The surface this nanobody covers is made of a helix, the loop that follows it and a neighboring strand, with hydrophobic side chains lying among charged ones. It belongs to a putative pre-16S rRNA nuclease from Campylobacterales, and the sequence shown may be just one domain. Every structure and effect here is predicted, and none rests on a binding measurement.

Target: MKTLALDIGLKRIGLALCINKTIAMPLDAVIRKNRNQAANEIRKYIKEYDINTLVVGIPIGGSGEDEMCKRIKHFVSLLEFDKEIFFVDESFSSKKAQEFKIANLKKKDGKLDSLAAYLILKDFYGLI

Starting nanobody: EVQLVESGGGLVQAGGSLRLSCVASGIGADTDSMAWYRQPPGNERDWVATIILDYTGYADSVKGRFTVSRDNAKNTLYLQMNSLEPEDTATYYCWDLLKQIWGQGTLVTVSS

A model of the two together, with the target as the first chain:
Amino acid sequence: MKTLALDIGLKRIGLALCINKTIAMPLDAVIRKNRNQAANEIRKYIKEYDINTLVVGIPIGGSGEDEMCKRIKHFVSLLEFDKEIFFVDESFSSKKAQEFKIANLKKKDGKLDSLAAYLILKDFYGLI
Amino acid sequence: EVQLVESGGGLVQAGGSLRLSCVASGIGADTDSMAWYRQPPGNERDWVATIILDYTGYADSVKGRFTVSRDNAKNTLYLQMNSLEPEDTATYYCWDLLKQIWGQGTLVTVSS
Repeated sequence: MKTLALDIGLKRIGLALCINKTIAMPLDAVIRKNRNQAANEIRKYIKEYDINTLVVGIPIGGSGEDEMCKRIKHFVSLLEFDKEIFFVDESFSSKKAQEFKIANLKKKDGKLDSLAAYLILKDFYGLI
Repeated sequence: EVQLVESGGGLVQAGGSLRLSCVASGIGADTDSMAWYRQPPGNERDWVATIILDYTGYADSVKGRFTVSRDNAKNTLYLQMNSLEPEDTATYYCWDLLKQIWGQGTLVTVSS
């Protein structure tokens, strides 16, 4: 069983993989040049890792929630993922990831963007 | 607050058809990102189908037999179930993926 988690942002999409609900790891983030390019790159990850479950972070609360949720819905529909999809509240995971981003400002390799996705997976599967 | 109410369940013979409905009501209700789940007697809930905007996906066990759709004017999600088998016997629930809300469920019993 392989799960791909997405933290869909405006400029980057954070990625993380979980194998057999037990081993979670961040992957390289996808840079968003446009929505079709980003969707195609994520479809390649889905095929390469034989992903059978998708977990997508969503923002909860605030006035911007509706607009970001619309963007997330649309992007997920472009993935044409034909297996089970879960949307999860990313509030805590995104906050923890941002604290790491502040502490680690010199790294621009995309792994901090994928840290939020990784934390989403650990919370989703109850991994410590 | 948004509520989801399923209907259309019942007893049907194998090979038959049913159409389930899920009405979303309340302030902010919509059917943009919805799923159907089912819980067979004594088992966990299993994913059946998802609809996100214009895209639909189905569990392998129901592909070609079940169709999810919606009527935006009525805030209603549908599940058309054809060629029903005894293994389709379950309580069927609609689920709002973004609002994280379950319906109360509607029982489908398929007899041989």

Positions run sequentially along each chain, without antibody numbering, and all mutations are in the binder. Its CDR loops initially meet the target around helix residue K73, loop residues E80 and F81, and strand residue F87, while its framework covers the target's K83 and E84.

The first mutant changes L to V at position 98 in CDR3, where leucine lies against target I58, K73 and F87. This is expected to help, and it becomes the running best. Valine keeps I58 and F87 but leaves K73, and binder Y55 gains a hydrogen bond to the backbone of target F81. That distant gain may contribute, though the local contacts offer no clear reason.

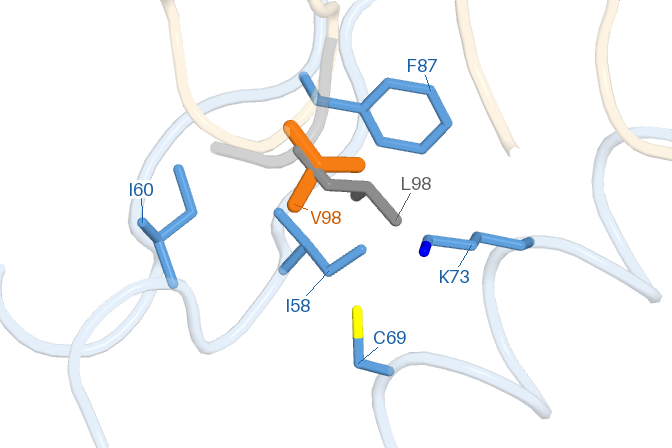
L to V at position 98 near target I58, K73 and F87, with the old side chain gray, the new one orange and target residues blue. These views use one predicted model apiece and draw its polar contacts as dashes; the text goes by what most predictions agree on, which may be fewer bonds.

Next come S to D at position 33 and Y to S at position 55. Binder S33 only grazes target K73, while Y55, in CDR2, rests on target S77, E80 and F81 and hydrogen-bonds to the loop backbone. The pair is expected to hurt badly. No reliable binding mode emerges, and either mutation could be responsible.

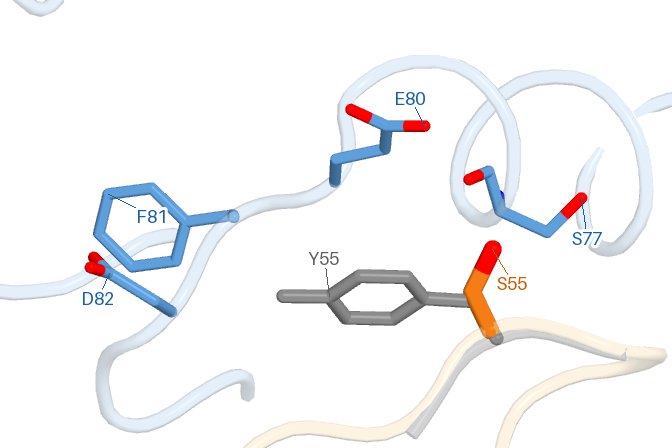
Y to S at position 55, overlaid on the earlier pose, with target S77, E80 and F81.

Another mutant combines I to M at position 52 with L to F at position 53. Both original CDR2 residues touch target K73, with I52 also reaching F87 and L53 reaching H74. The prediction is that this hurts greatly. The complex is too uncertain to read, though the longer or bulkier side chains may crowd the helix.

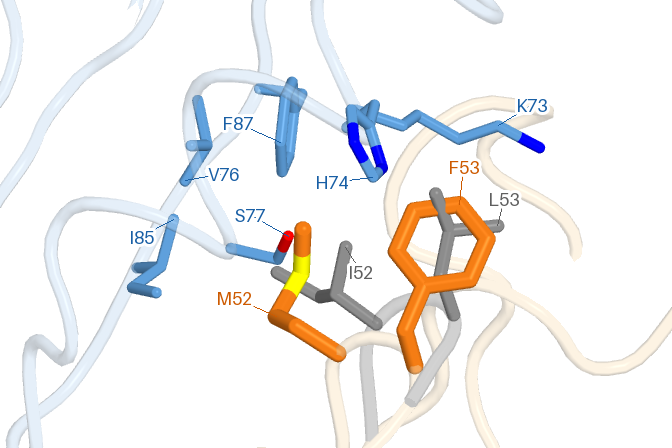
I to M at position 52 and L to F at position 53, with target K73, H74 and F87.

L to R at position 53 replaces the leucine on target K73 and H74. It is expected to hurt severely. There is no dependable pose, but a positive charge plausibly sits poorly beside the target's K70 and K73.

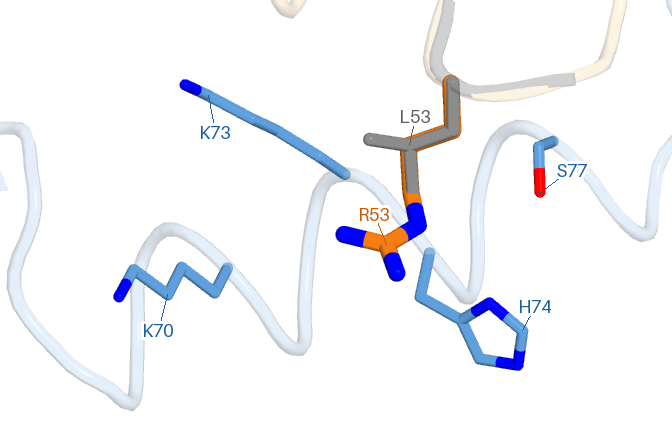
L to R at position 53, with target K70, K73 and H74.

The same leucine on K73 and H74 gives way to an acid with L to E at position 53. This is expected to hurt, though less. Glutamate hydrogen-bonds to the side chain and backbone of target H74 but loses K73. Those bonds apparently do not repay the loss of nonpolar contact.

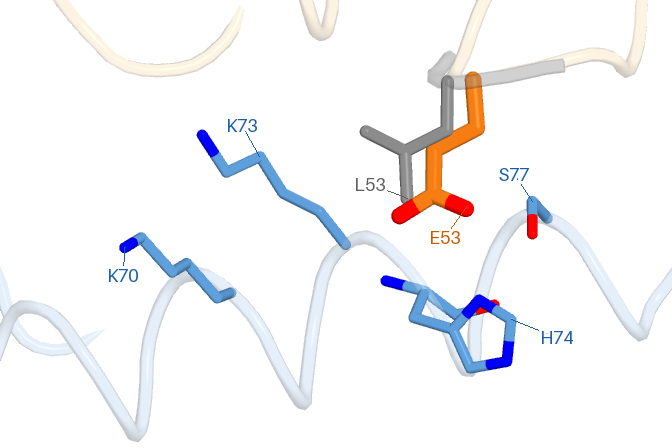
L to E at position 53, with target K73, H74 and S77.

One mutant carries S to N at position 33, Y to F at position 55 and Y to D at position 58. Binder S33 and Y58 merely brush target K73 and D82 respectively, while Y55 holds the target loop. Together these should hurt a great deal. The nanobody cannot be placed with confidence, so the missing hydroxyl at 55 cannot be singled out.

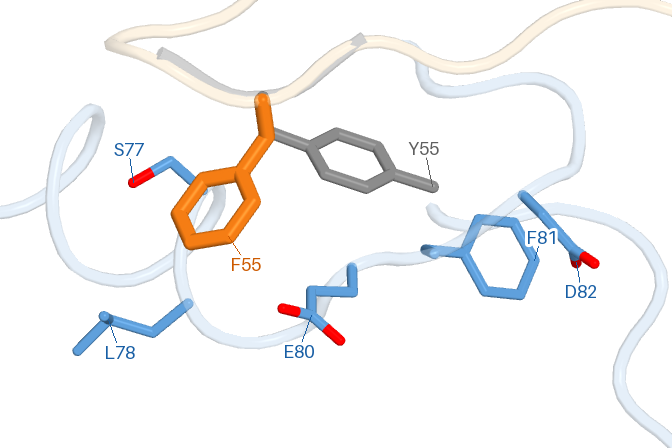
Y to F at position 55, overlaid on the earlier pose, with target E80, F81 and D82.

S to E at position 33, L to W at position 53 and V to M at position 98 alter residues that respectively skim target K73, touch K73 and H74, and cover I58 and F87. The combination is expected to hurt heavily. No trustworthy pose results; all the replacements are larger, so crowding is possible.

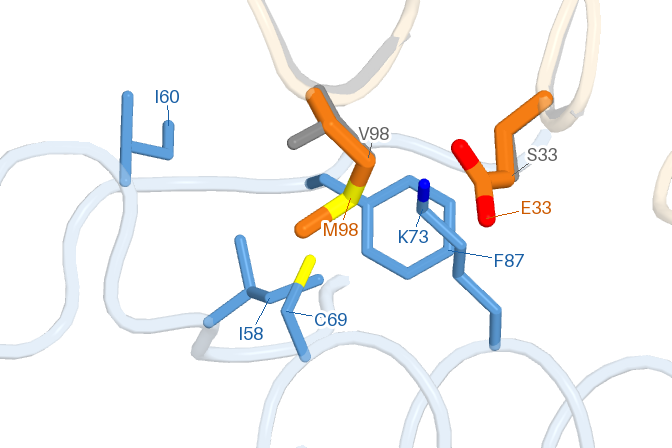
V to M at position 98 and S to E at position 33, overlaid on the earlier pose, with target I58, K73 and F87.

I to Q at position 52 and L to Q at position 53 put amides where hydrocarbon meets target K73, H74 and F87. They are expected to hurt substantially. Binder Q52 hydrogen-bonds to the helix backbone at K73 and S77 but leaves F87, and Q53 moves to S77. Binder D32 stops resting on K73 and Y55 loses its backbone bonds, suggesting that the whole binder shifts.

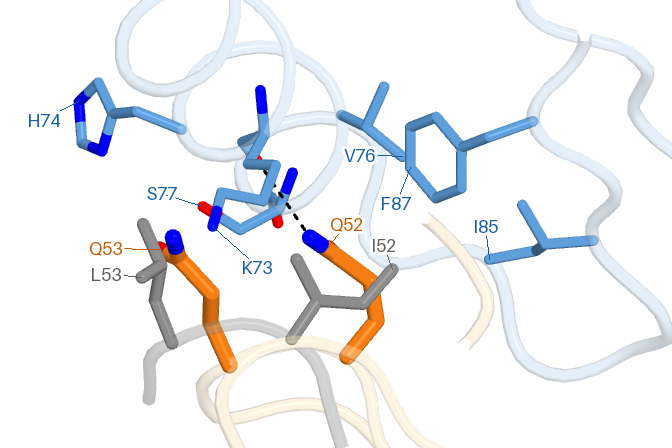
I to Q at position 52 and L to Q at position 53, with target K73, S77 and F87.

L to Q at position 53 now appears alone, again removing the leucine on target K73 and H74. It is expected to hurt, but less than the pair. Glutamine hydrogen-bonds to H74, while both it and binder D32 lose their packing against K73. As with glutamate, a polar bond seems a poor substitute for leucine's fit.

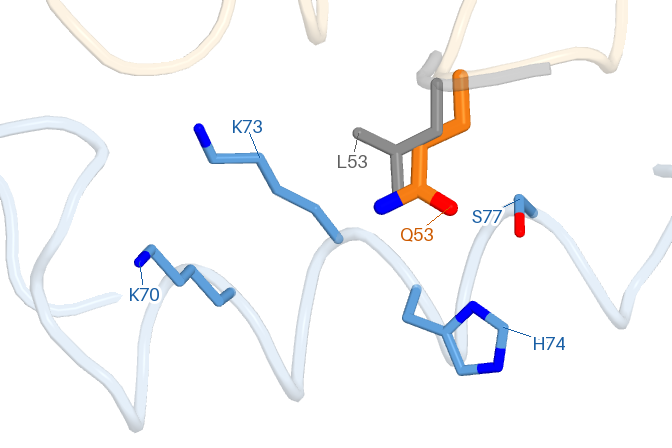
L to Q at position 53, with target K70, K73 and H74.

I to T at position 52 and Y to L at position 55 change the residues on target K73 and F87 and on the target loop. These are expected to hurt sharply. With no credible pose, the cause stays unresolved.

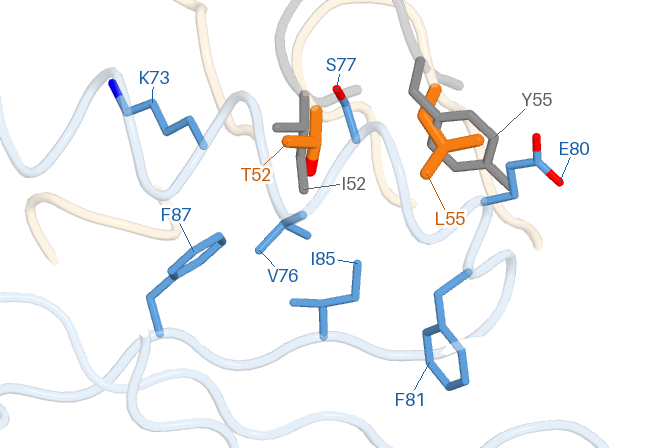
Y to L at position 55 and I to T at position 52, with target K73, E80, F81 and F87.

The following mutant has I to L at position 52, V to D at position 98 and Q to R at position 100. Binder I52 touches target K73 and F87, V98 touches I58 and F87, and Q100 hydrogen-bonds to the F87 backbone. The set is expected to help and becomes the running best. L52 adds target V76 and S77, D98 trades I58 for C69 and a salt bridge to K73, and R100 keeps the backbone bond. Broader helix coverage and charge pairing may outweigh binder K99 nearing K73 and some lost contacts at D32 and Y55, but no single mutation can be credited.

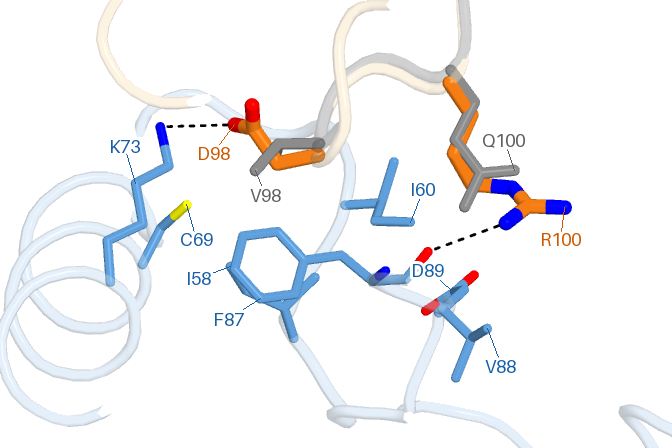
V to D at position 98 and Q to R at position 100, with target C69, K73 and F87.

T to I at position 31 accompanies Y to M at position 55. Binder T31 has no lasting target contact, while Y55 now lies on target E80, F81 and D82, bonded to the E80 backbone. This mutant is expected to help and takes over as the running best. I31 also stays clear of the target, and M55 lies along S77, E80 and F81 without the hydrogen bond. Flexible methionine may fit the helix-loop junction well, though an indirect effect of I31 remains possible.

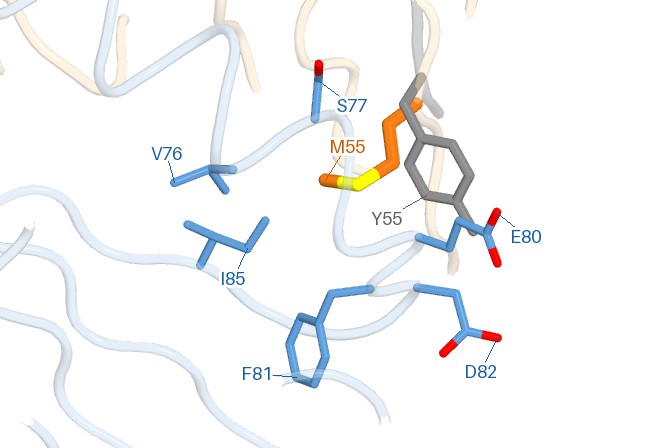
Y to M at position 55, with target S77, E80 and F81.

L to F at position 52 replaces a leucine nestled among target K73, V76, S77 and F87. Expect it to hurt badly. The pose becomes unreliable, perhaps because a rigid ring cannot fit between helix and strand.

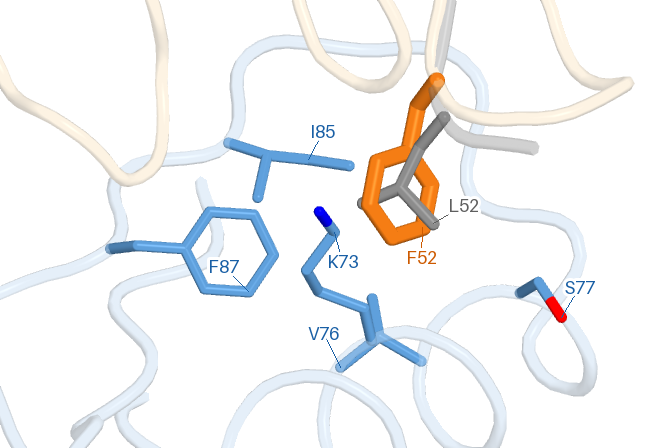
L to F at position 52, with target K73, V76, S77 and F87.

S to V at position 33 changes a CDR1 serine at the fringe of target K73 and F87. It is expected to hurt greatly. No convincing complex forms in the prediction, which such faint contacts do not explain.

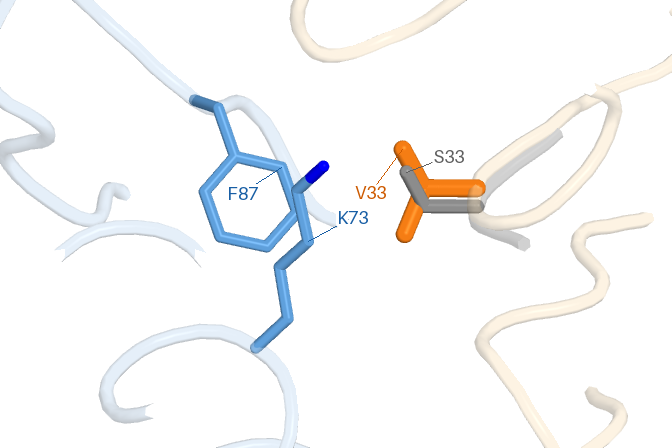
S to V at position 33, with target K73 and F87.

S to G at position 33 is paired with R to S at position 100, removing that same fringe serine and the arginine bonded to the target's F87 backbone. This should hurt severely. The binder's placement is uncertain, and the two effects cannot be separated.

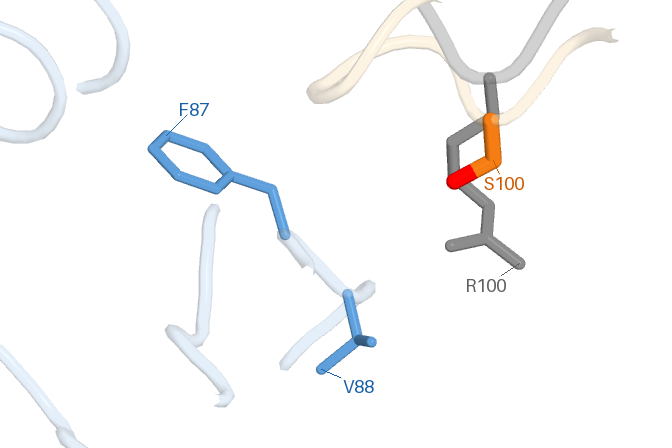
R to S at position 100, with target F87 and V88.

D to W at position 98 replaces the aspartate that touches target C69 and F87 and pairs with K73. It is expected to make little difference, and the running best stays. Tryptophan spreads over target I58, C69, I72, K73 and F87, and binder L53 regains K73. The added nonpolar contact may roughly offset the lost salt bridge.

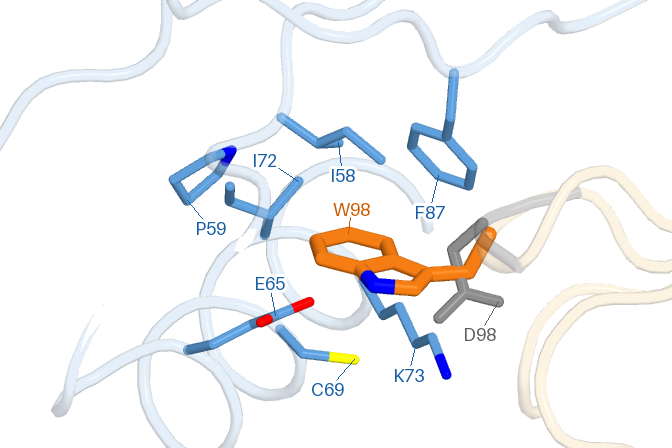
D to W at position 98, with target I58, C69, I72, K73 and F87.

S to M at position 33 lengthens the side chain that skims target K73 and F87. This is expected to hurt heavily. Again no pose is dependable; serine may support the binder's own loop shape, though the contacts cannot show this.

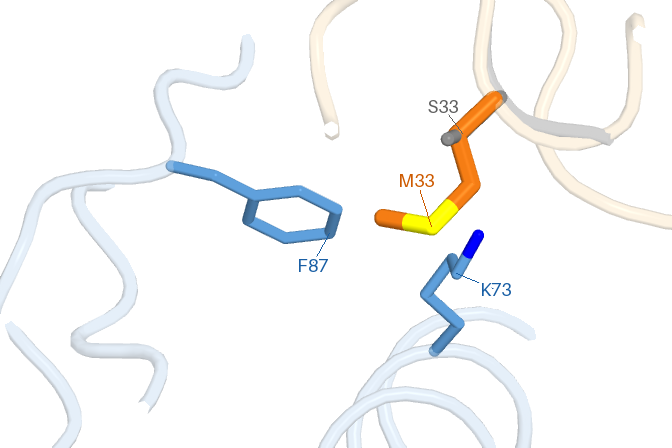
S to M at position 33, overlaid on the earlier pose, with target K73 and F87.

The overall best carries I31, L52, M55, D98 and R100. It is predicted to be far better than the start, with a confidently modelled interface.

Final nanobody: EVQLVESGGGLVQAGGSLRLSCVASGIGADIDSMAWYRQPPGNERDWVATILLDMTGYADSVKGRFTVSRDNAKNTLYLQMNSLEPEDTATYYCWDLDKRIWGQGTLVTVSS

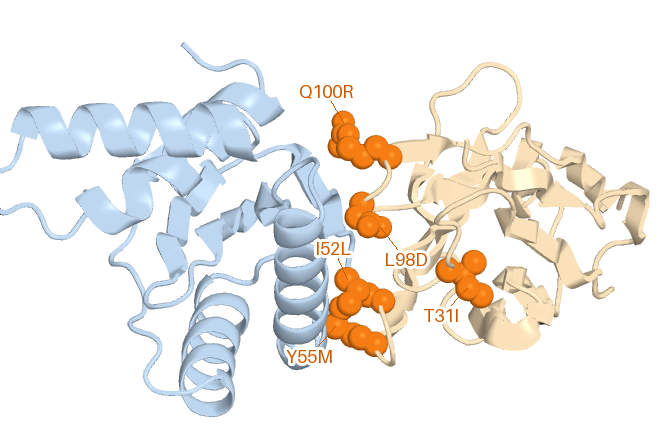
The whole final complex, target pale blue and binder pale orange, with side chains that differ from the start as orange spheres.

The predictions favor medium-sized nonpolar CDR2 side chains along the target helix: leucine at 52 between V76 and F87, leucine at 53 on H74 and S77, and methionine at 55 against E80 and F81. In CDR3, L97 covers target I85 and F87, and glutamine or arginine at 100 bonds to the strand backbone. Position 98 is more permissive, accepting an acid that pairs with K73 or a hydrophobe that reaches I58. The framework's Y37, W47 and D60 engage target E84 and K83, though none was varied. The predictions argue against an aromatic ring at 52, polar or charged residues at 53, and replacing S33, since every mutant that changes this serine is expected to hurt badly despite its faint contact with the target.